Side-chain substitutions in a minibinder against LolB

A binder at this site on the outer-membrane lipoprotein LolB of Halorhodospira halophila has to cover nonpolar side chains spread over strands, loops and a helix, while accommodating the charged groups and exposed backbone among them. The design is a helical minibinder of 72 residues. All structures and binding outcomes here come from prediction, and none is measured.

Target sequence: CALLVPEDEREAQYEAFLEERAELRDWSVAGRAALRAEGEAVSLSLRWEQRGEVYTINLSGPFGAGAVRIEGQPGRVTLRDGAGQSATAQSPEELLAAQTGHQLPVTALRDWIVGRPADGLEVDELSLDRVGRPDRLEQAGWRVDFQGWTDVDGVDLPSRVDLTRGSTQMRVALSGWSRSDD

Starting binder: SPLFAKYGLDPSKMSSLEFFIYAQKRAFLFLERKRRESGGGEEDIKRAAAEASRLTFEMLRGYLEYLERRSQ

Folding the sequences together gives this model.
Amino acid sequence: CALLVPEDEREAQYEAFLEERAELRDWSVAGRAALRAEGEAVSLSLRWEQRGEVYTINLSGPFGAGAVRIEGQPGRVTLRDGAGQSATAQSPEELLAAQTGHQLPVTALRDWIVGRPADGLEVDELSLDRVGRPDRLEQAGWRVDFQGWTDVDGVDLPSRVDLTRGSTQMRVALSGWSRSDD
Amino acid sequence: SPLFAKYGLDPSKMSSLEFFIYAQKRAFLFLERKRRESGGGEEDIKRAAAEASRLTFEMLRGYLEYLERRSQ
């Protein structure tokens, strides 16, 4: 049996992994996010739908507390609450990225959550597991640890992702992936 | 923004994620207090959660307005 995998074989497995998900532009997922920063900690339920560059993220806490719907598209974000109030603004993360050259966490998270490096950002570290999937990724000062995977119609997608930048942590448990053939 | 002054916040020293966590935590603390005061009735909890969500929305809107003004 071939228990040793040369490094160039693992890199080839990774390139196939990336190609496999290059066409993944439309998806949805549910889960929970545990967020921690500056001595504060919250846990939220999430539902995320991505359609190309357009997305909808629904977040809520216990009993629906703090419920917010975030609708995004290039250059624009809209917040909505459960009472029908809305507020629309330019996407501040995209504006800051254009001025500083740094990718903001939400834009990068769209790529990280499906298991790939964020487009347009330097990859400062990448380690792979035994089958060529990312184990740890570092971009833009964030460390992204892929703690679990699930098969979704033949494509491995993350089931647990831990993100750390300094004292800020986000741990995301993901379930109920759906891929669209549209 | 009056909301930033009310909570003693300096948005220029906070990342978007830090602010979001702060806003959500304040909503959760508000709900926790109202649950204690109300004795846990389902209708009272729903009402408090809706108010907590309105407070979260107002904070996030104010933060978006701040960032938009800074970008101009």
């Amino acid at each position: 049996c071939a228990l040793l995998v040369p490094e160039d074989e693992r890199e080839a497995q990774y390139e196939a992994f990336l190609e496999e998900r290059a066409e993944l532009r439309d998806w949805s997922v549910a889960g929970r996010a545990a967020l921690r920063a500056e001595g504060e900690a919250v846990s939220l339920s999430l539902r995320w739908e991505q359609r190309g560059e357009v997305y909808t993220i629904n977040l809520s806490g216990p009993f629906g507390a703090g419920a917010v719907r975030i609708e995004g598209q290039p250059g624009r974000v809209t917040l909505r609450d459960g009472a029908g109030q809305s507020a629309t603004a330019q996407s501040p993360e995209e504006l800051l990225a254009a001025q500083t050259g740094h990718q903001l966490p939400v834009t990068a998270l769209r790529d990280w959550i499906v298991g790939r490096p964020a487009d347009g950002l330097e990859v400062d570290e990448l380690s792979l597991d035994r089958v060529g999937r990312p184990d740890r990724l570092e971009q833009a000062g964030w460390r992204v640890d892929f703690q679990g995977w699930t098969d979704v119609d033949g494509v491995d997608l993350p089931s647990r992702v831990d993100l750390t930048r300094g004292s800020t942590q986000m741990r995301v448990a993901l379930s109920g992936w759906s891929r669209s053939d549209d | 923004s009056p909301l930033f002054a009310k909570y003693g916040l300096d948005p220029s020293k906070m990342s978007s994620l830090e602010f979001f966590i702060y806003a959500q935590k304040r909503a959760f603390l508000f709900l926790e207090r109202k649950r204690r005061e109300s004795g846990g009735g389902e209708e009272d909890i729903k009402r408090a959660a809706a108010e907590a969500s309105r407070l979260t929305f107002e904070m996030l809107r104010g933060y978006l307005e701040y960032l938009e003004r800074r970008s101009q």

Each variant is made from the best design so far and compared with it. Substitutions are always in the binder and carry forward only where stated.

Ala27 to Leu with Leu31 to Phe raises predicted affinity, and both carry forward. Leu31 rests on the target's Phe63, whereas Phe31 also reaches its Ala65. Position 27 loses a marginal contact with target Gly66. Better coverage of the loop by the aromatic ring is the likelier explanation, although the substitutions are not separated.

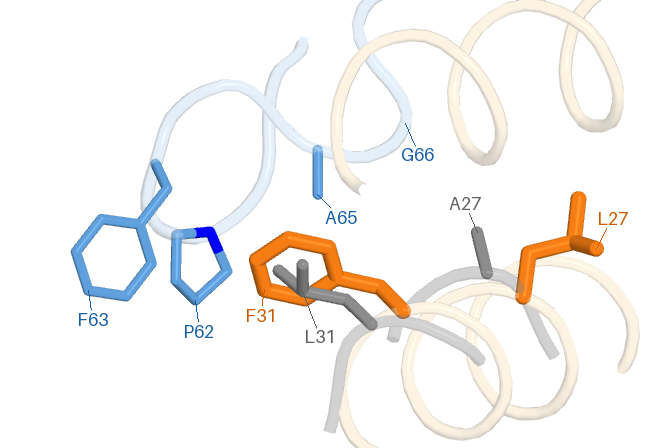
Leu31 to Phe and Ala27 to Leu, with old side chains in gray, new ones in orange, and target Pro62, Phe63, Ala65 and Gly66 in blue. Only one of the repeated predictions is pictured each time, with dashes for its possible hydrogen bonds; the text goes by what most predictions agree on, which may be fewer bonds.

With Arg26 to Ile, Ser53 to Thr and Leu64 to Tyr, computed binding goes down sharply. Beforehand, Arg26 pairs with target Glu40, Ser53 hydrogen-bonds to the target's loop backbone, and Leu64 sits among its Val77, Leu79, Ala89 and Pro92. The variant cannot be placed reliably, so a lost charge pair and crowding are only possible causes.

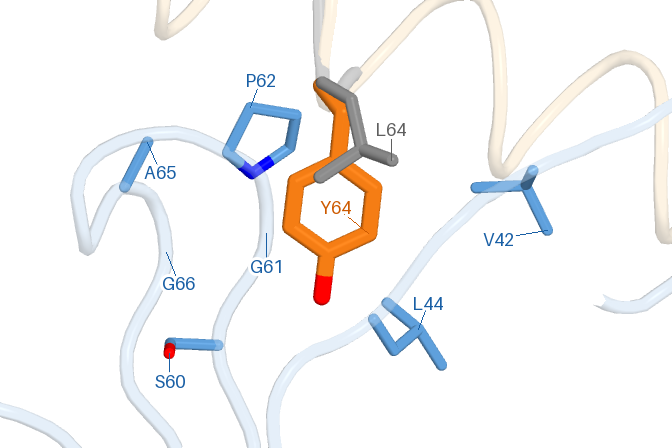
Leu64 to Tyr, with the old binder overlaid on the new pose, near target Val42, Leu44 and Pro62.

Ser16 to Thr, Thr56 to Asn and Arg61 to Tyr are together predicted to be very damaging. Ser16 only grazes LolB, while Thr56 lies against target Gly66 and Val68, and Arg61 against target Ala87. No dependable pose emerges to show which change is responsible.

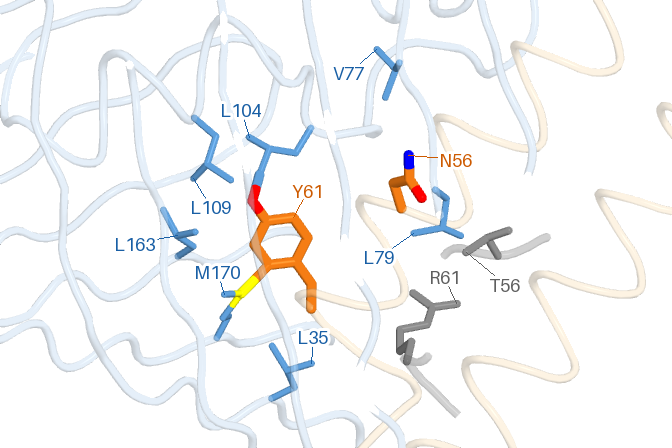
Arg61 to Tyr and Thr56 to Asn, with the old binder overlaid on the new pose, near target Leu35, Val77 and Leu79.

Tyr22 to Phe plus Gln24 to Met gives slightly higher predicted affinity, and the pair is kept. Phe22 retains the contacts with target Ala37 and Glu40 and adds Glu38, while Met24 meets target Val42 as glutamine does. The small gain may be indirect, since binder Phe28 picks up the target's Val42, Leu44 and Gly61.

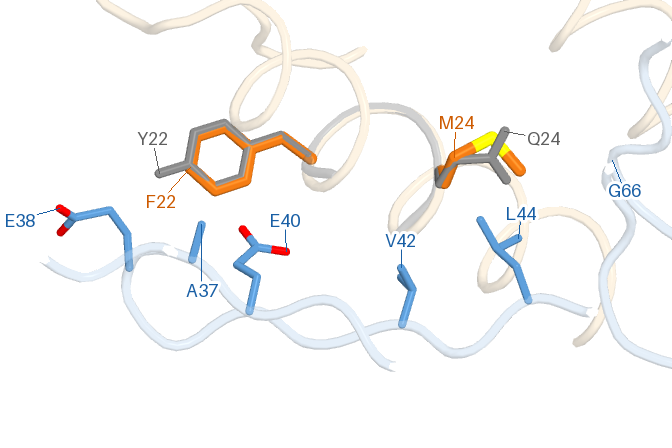
Tyr22 to Phe and Gln24 to Met beside target Ala37, Glu38, Glu40 and Val42.

The variant with Phe31 to Gln and Ala52 to Arg is expected to be a much weaker binder. Gln31 gains a hydrogen bond to the backbone of target Gly66 but gives up target Phe63. Arg52 finds no stable partner where alanine skims the loop, and the binder shifts. Both lost aromatic packing and the bulk of arginine could contribute.

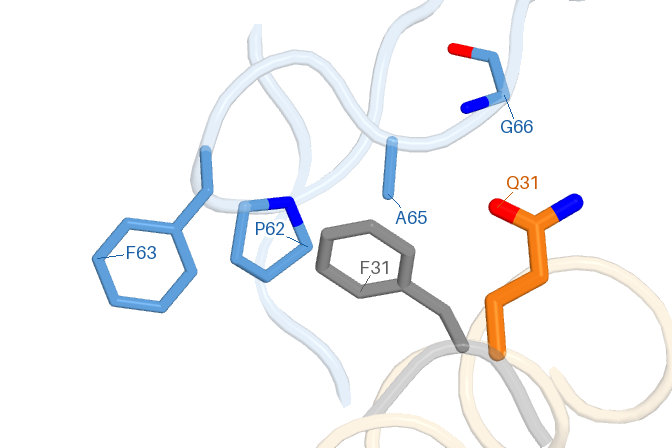
Phe31 to Gln beside target Pro62, Phe63, Ala65 and Gly66.

Combining Ala52 to Ser with Leu67 to Ala makes predicted affinity far lower. Ala52 lies at the edge of target Ala65 and Gly66, and Leu67 leans on target Leu95. The new pose is too uncertain for its contacts to explain the drop.

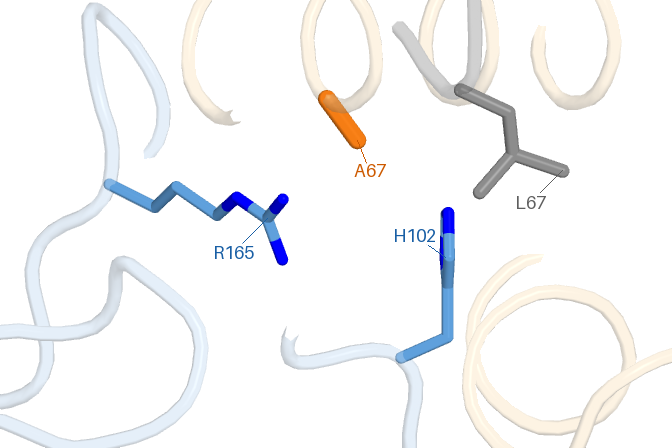
Leu67 to Ala, with the old binder overlaid on the new pose, near target His102 and Arg165.

After Phe22 to Lys, Met24 to Gln and Ala52 to Ser, computed binding goes up slightly, and all three carry forward. Lys22 replaces ring packing on target Glu38 with a salt bridge, and Gln24 touches target Leu44 as well as Val42. Ser52 hydrogen-bonds to the backbone of target Gly66, which alanine's methyl cannot do. Serine here is therefore not damaging in every context.

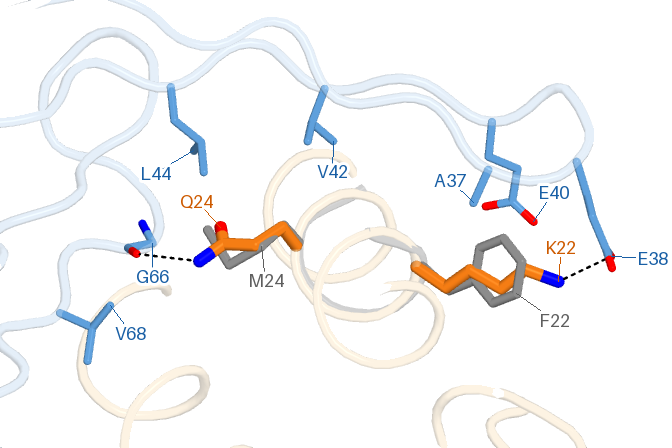
Phe22 to Lys and Met24 to Gln beside target Glu38, Glu40, Val42 and Leu44.

Phe28 to Tyr with Ser52 to Ala lowers predicted affinity. Either ring at position 28 contacts target Pro62, but Ala52 loses the hydrogen bond to target Gly66. This suggests that the serine hydroxyl is useful, though tyrosine may carry its own cost.

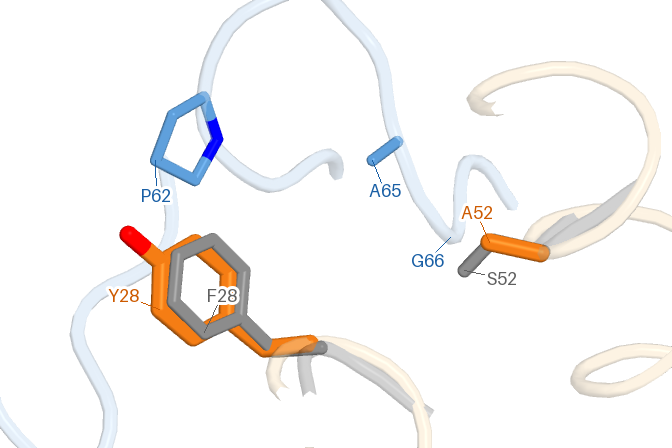
Ser52 to Ala and Phe28 to Tyr beside target Pro62, Ala65 and Gly66.

Ser16 to Phe and Ile21 to Val are predicted to be tolerated, with little net change, and are not kept. Phe16 forfeits a hydrogen bond to target Gln103. Val21 stays on the target's Leu35 and Ala37, trading its Arg36 for Glu40, Ala41 and Val42, so a smaller branched side chain appears adequate on this strand.

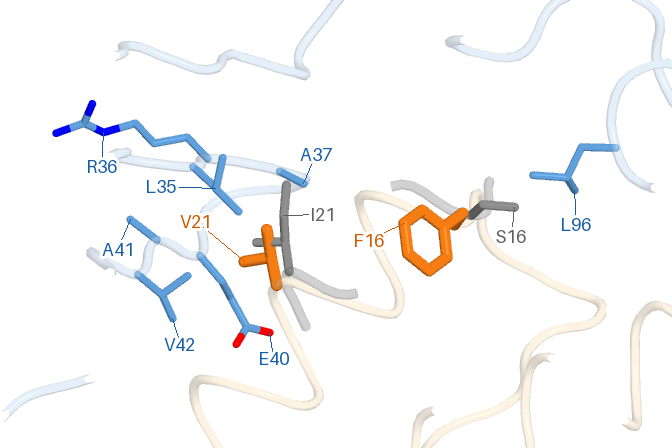
Ile21 to Val and Ser16 to Phe with target Leu35, Ala37, Val42 and Leu96.

Lys22 to Ile with Glu68 to Gln leaves computed binding about level, and the best design so far stands. Ile22 lies against target Glu38 and Glu40 without a salt bridge. Gln68 keeps target Ala89 but loses the hydrogen bond to the backbone of target Gln90. These polar links seem dispensable, or new contacts elsewhere offset their loss.

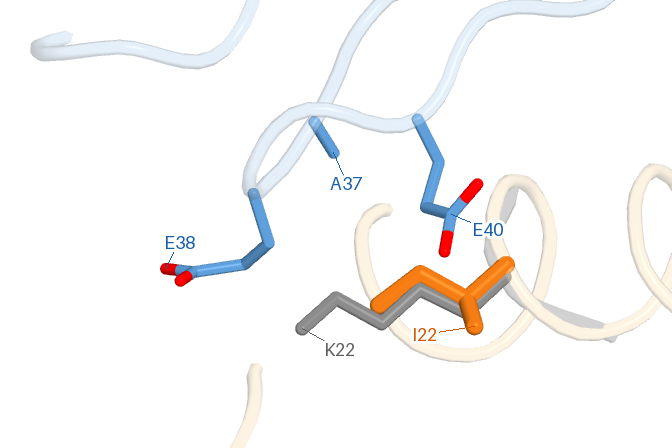
Lys22 to Ile beside target Ala37, Glu38 and Glu40.

Ile21 to Ser, Lys25 to Thr and Phe31 to Leu send computed binding steeply down. The original residues cover the target's Leu35 to Ala37 stretch, Val42, and Phe63 with Ala65, respectively. Shrinking all three plausibly removes too much nonpolar surface, but there is no trustworthy pose to confirm it.

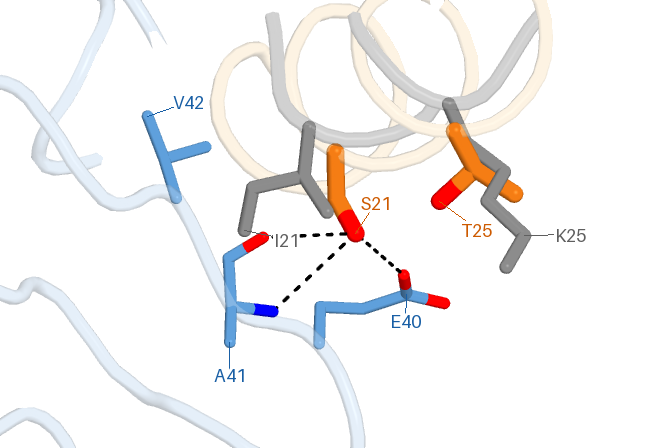
Ile21 to Ser and Lys25 to Thr, with the old binder overlaid on the new pose, near target Glu40, Ala41 and Val42.

With Thr56 to Ser and Arg61 to Tyr, predicted affinity is essentially unchanged, and neither is retained. Ser56 exchanges packing on target Val68 for a hydrogen bond to the backbone of target Gly66. Tyr61 keeps target Ala87 and adds Leu79. The earlier drop involving Tyr61 may thus owe more to Asn56 or Thr16, although the background differs.

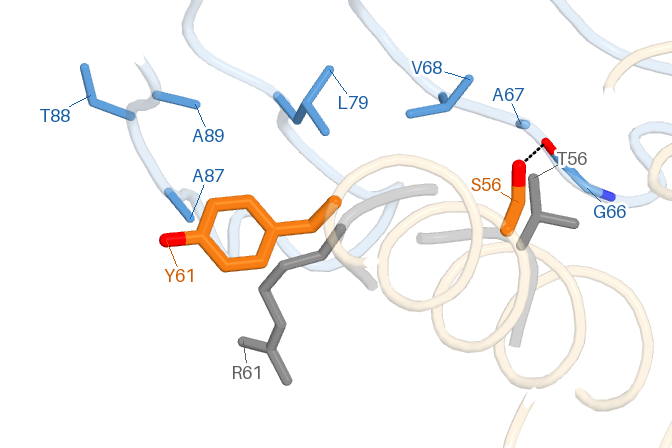
Arg61 to Tyr and Thr56 to Ser beside target Gly66, Val68, Leu79 and Ala87.

Ser52 to Thr together with Arg61 to Val is predicted to be highly damaging. Ser52 fits against target Ala65 and Gly66, and Arg61 against target Ala87, but their replacements cannot be located with confidence. Both branch at the beta carbon, which suits helices poorly and might also crowd the target's loop at binder position 52.

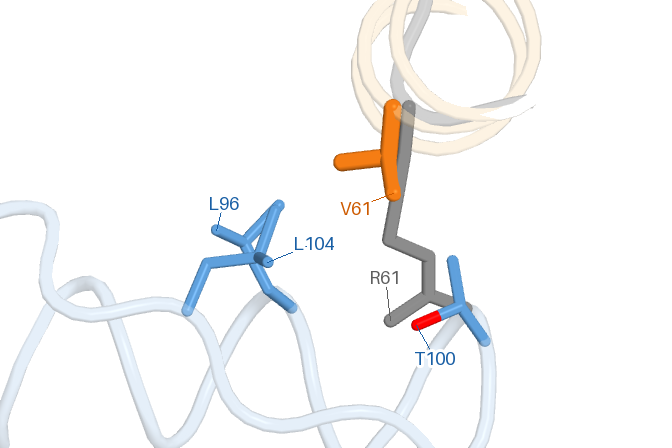
Arg61 to Val, with the old binder overlaid on the new pose, near target Leu96, Thr100 and Leu104.

A variant carrying Phe31 to Tyr, Lys46 to Arg and Glu58 to Asn is expected to be a far weaker binder. Positions 46 and 58 have no lasting contact with LolB before or after. Tyr31 keeps target Ala65 but loses Phe63, as Gln31 does. A polar group seems unwelcome there, though the other substitutions could affect the binder's own helix.

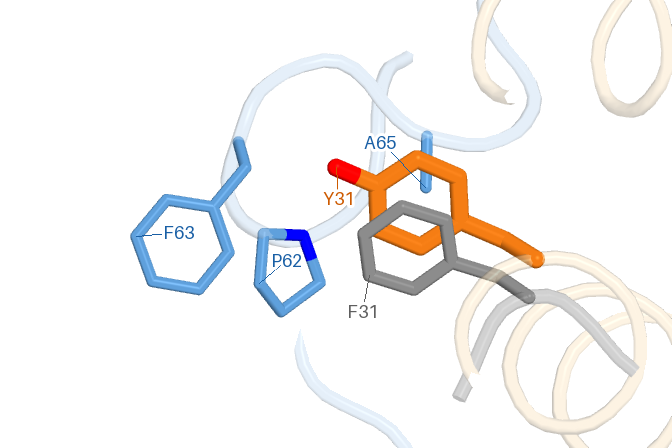
Phe31 to Tyr beside target Pro62, Phe63 and Ala65.

Leu27 to Ala, Leu67 to Ala and Ser71 to Ala are predicted to be advantageous, and all are kept. Ala67 holds target Pro92 and adds Leu96, and Ala71 reaches target Leu95 where serine has no regular partner. Ala27 just brushes target Gly66. Small, helix-favoring side chains may let the binder settle closer to the target's helix. Ser52 and Ala67, very damaging as a pair in an earlier prediction, now coexist, a dependence on context that the contacts do not explain.

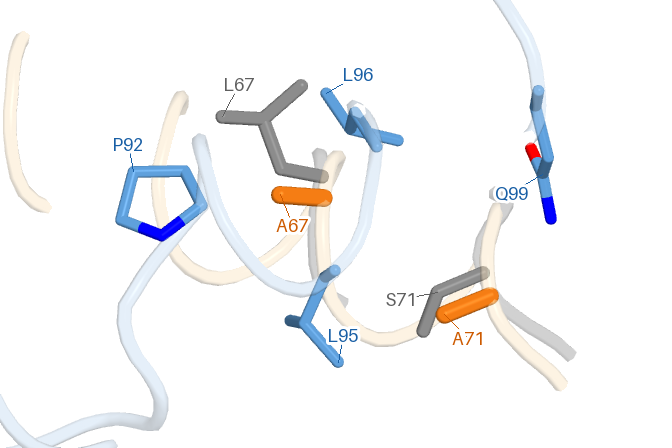
Leu67 to Ala and Ser71 to Ala beside target Pro92, Leu95, Leu96 and Gln99.

Arg26 to His with Phe57 to Gln gives much lower predicted affinity. His26 loses the salt bridge to target Glu40. Phe57 spans the target's Leu79 to Asp81 and Gln85 to Ala87 stretches, whereas Gln57 keeps only Asp81 and hydrogen-bonds to the backbone of target Ala67. That bond probably cannot replace a broad aromatic contact, though the lost charge may also matter.

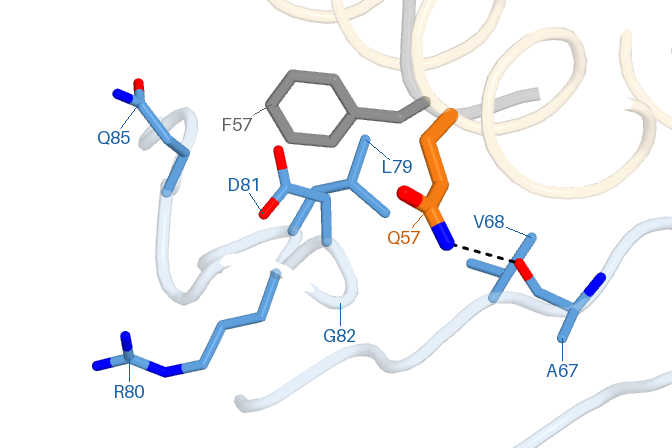
Phe57 to Gln beside target Ala67, Leu79, Arg80, Asp81 and Gln85.

On changing Lys22 to Tyr, Arg54 to Met and Leu60 to Val, computed binding goes down a long way. Tyr22 replaces salt bridges to target Glu38 and Glu40 with packing and hydrogen bonds, and position 54 moves from target Gln85 to Ala83. Val60 loses target Val68 and scarcely reaches Leu79. Since uncharged residues at 22 do well in other variants, the shortened side chain at 60 is a reasonable suspect.

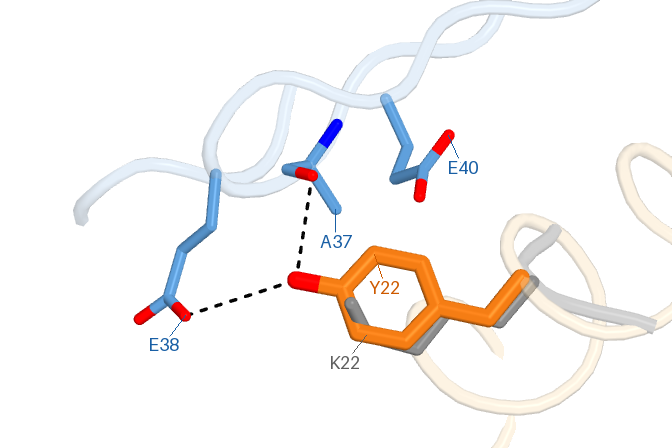
Lys22 to Tyr beside target Ala37, Glu38 and Glu40.

The best design overall is the variant that brings in alanine at 27, 67 and 71, and it is expected to be a much stronger binder than the start. Its net substitutions are Tyr22 to Lys, Leu31 to Phe, Ala52 to Ser, Leu67 to Ala and Ser71 to Ala.

Final binder: SPLFAKYGLDPSKMSSLEFFIKAQKRAFLFFERKRRESGGGEEDIKRAAAESSRLTFEMLRGYLEYAERRAQ

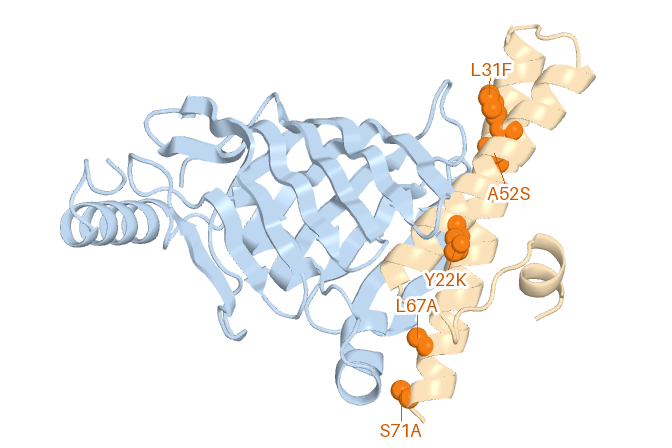
The final complex, with LolB in pale blue, the binder in pale orange and side chains that differ from the start as orange spheres.

The predictions favor a binder that lays nonpolar side chains from two helices across LolB. On one helix, Leu17, Phe20, Ile21 and Phe28 cover the target's strands, and Phe31 meets its Phe63. On the other, Phe57, Leu60 and Leu64 surround target Leu79, with alanines at 67 and 71 facing the target's helix. Serines at binder positions 52 and 53 suit the exposed loop backbone. Lys22 and Arg26 complement the target's Glu38 and Glu40, although the charge at 22 appears optional.

The predictions disfavor variants with polar residues at binder positions 21, 31 or 57, a shorter side chain at 60, a larger one at 52, 53 or 64, or no arginine at 26. Each of those changes is seen only alongside others, so these cautions are inferences, with the repeated loss of target Phe63 by polar residues at 31 among the best supported.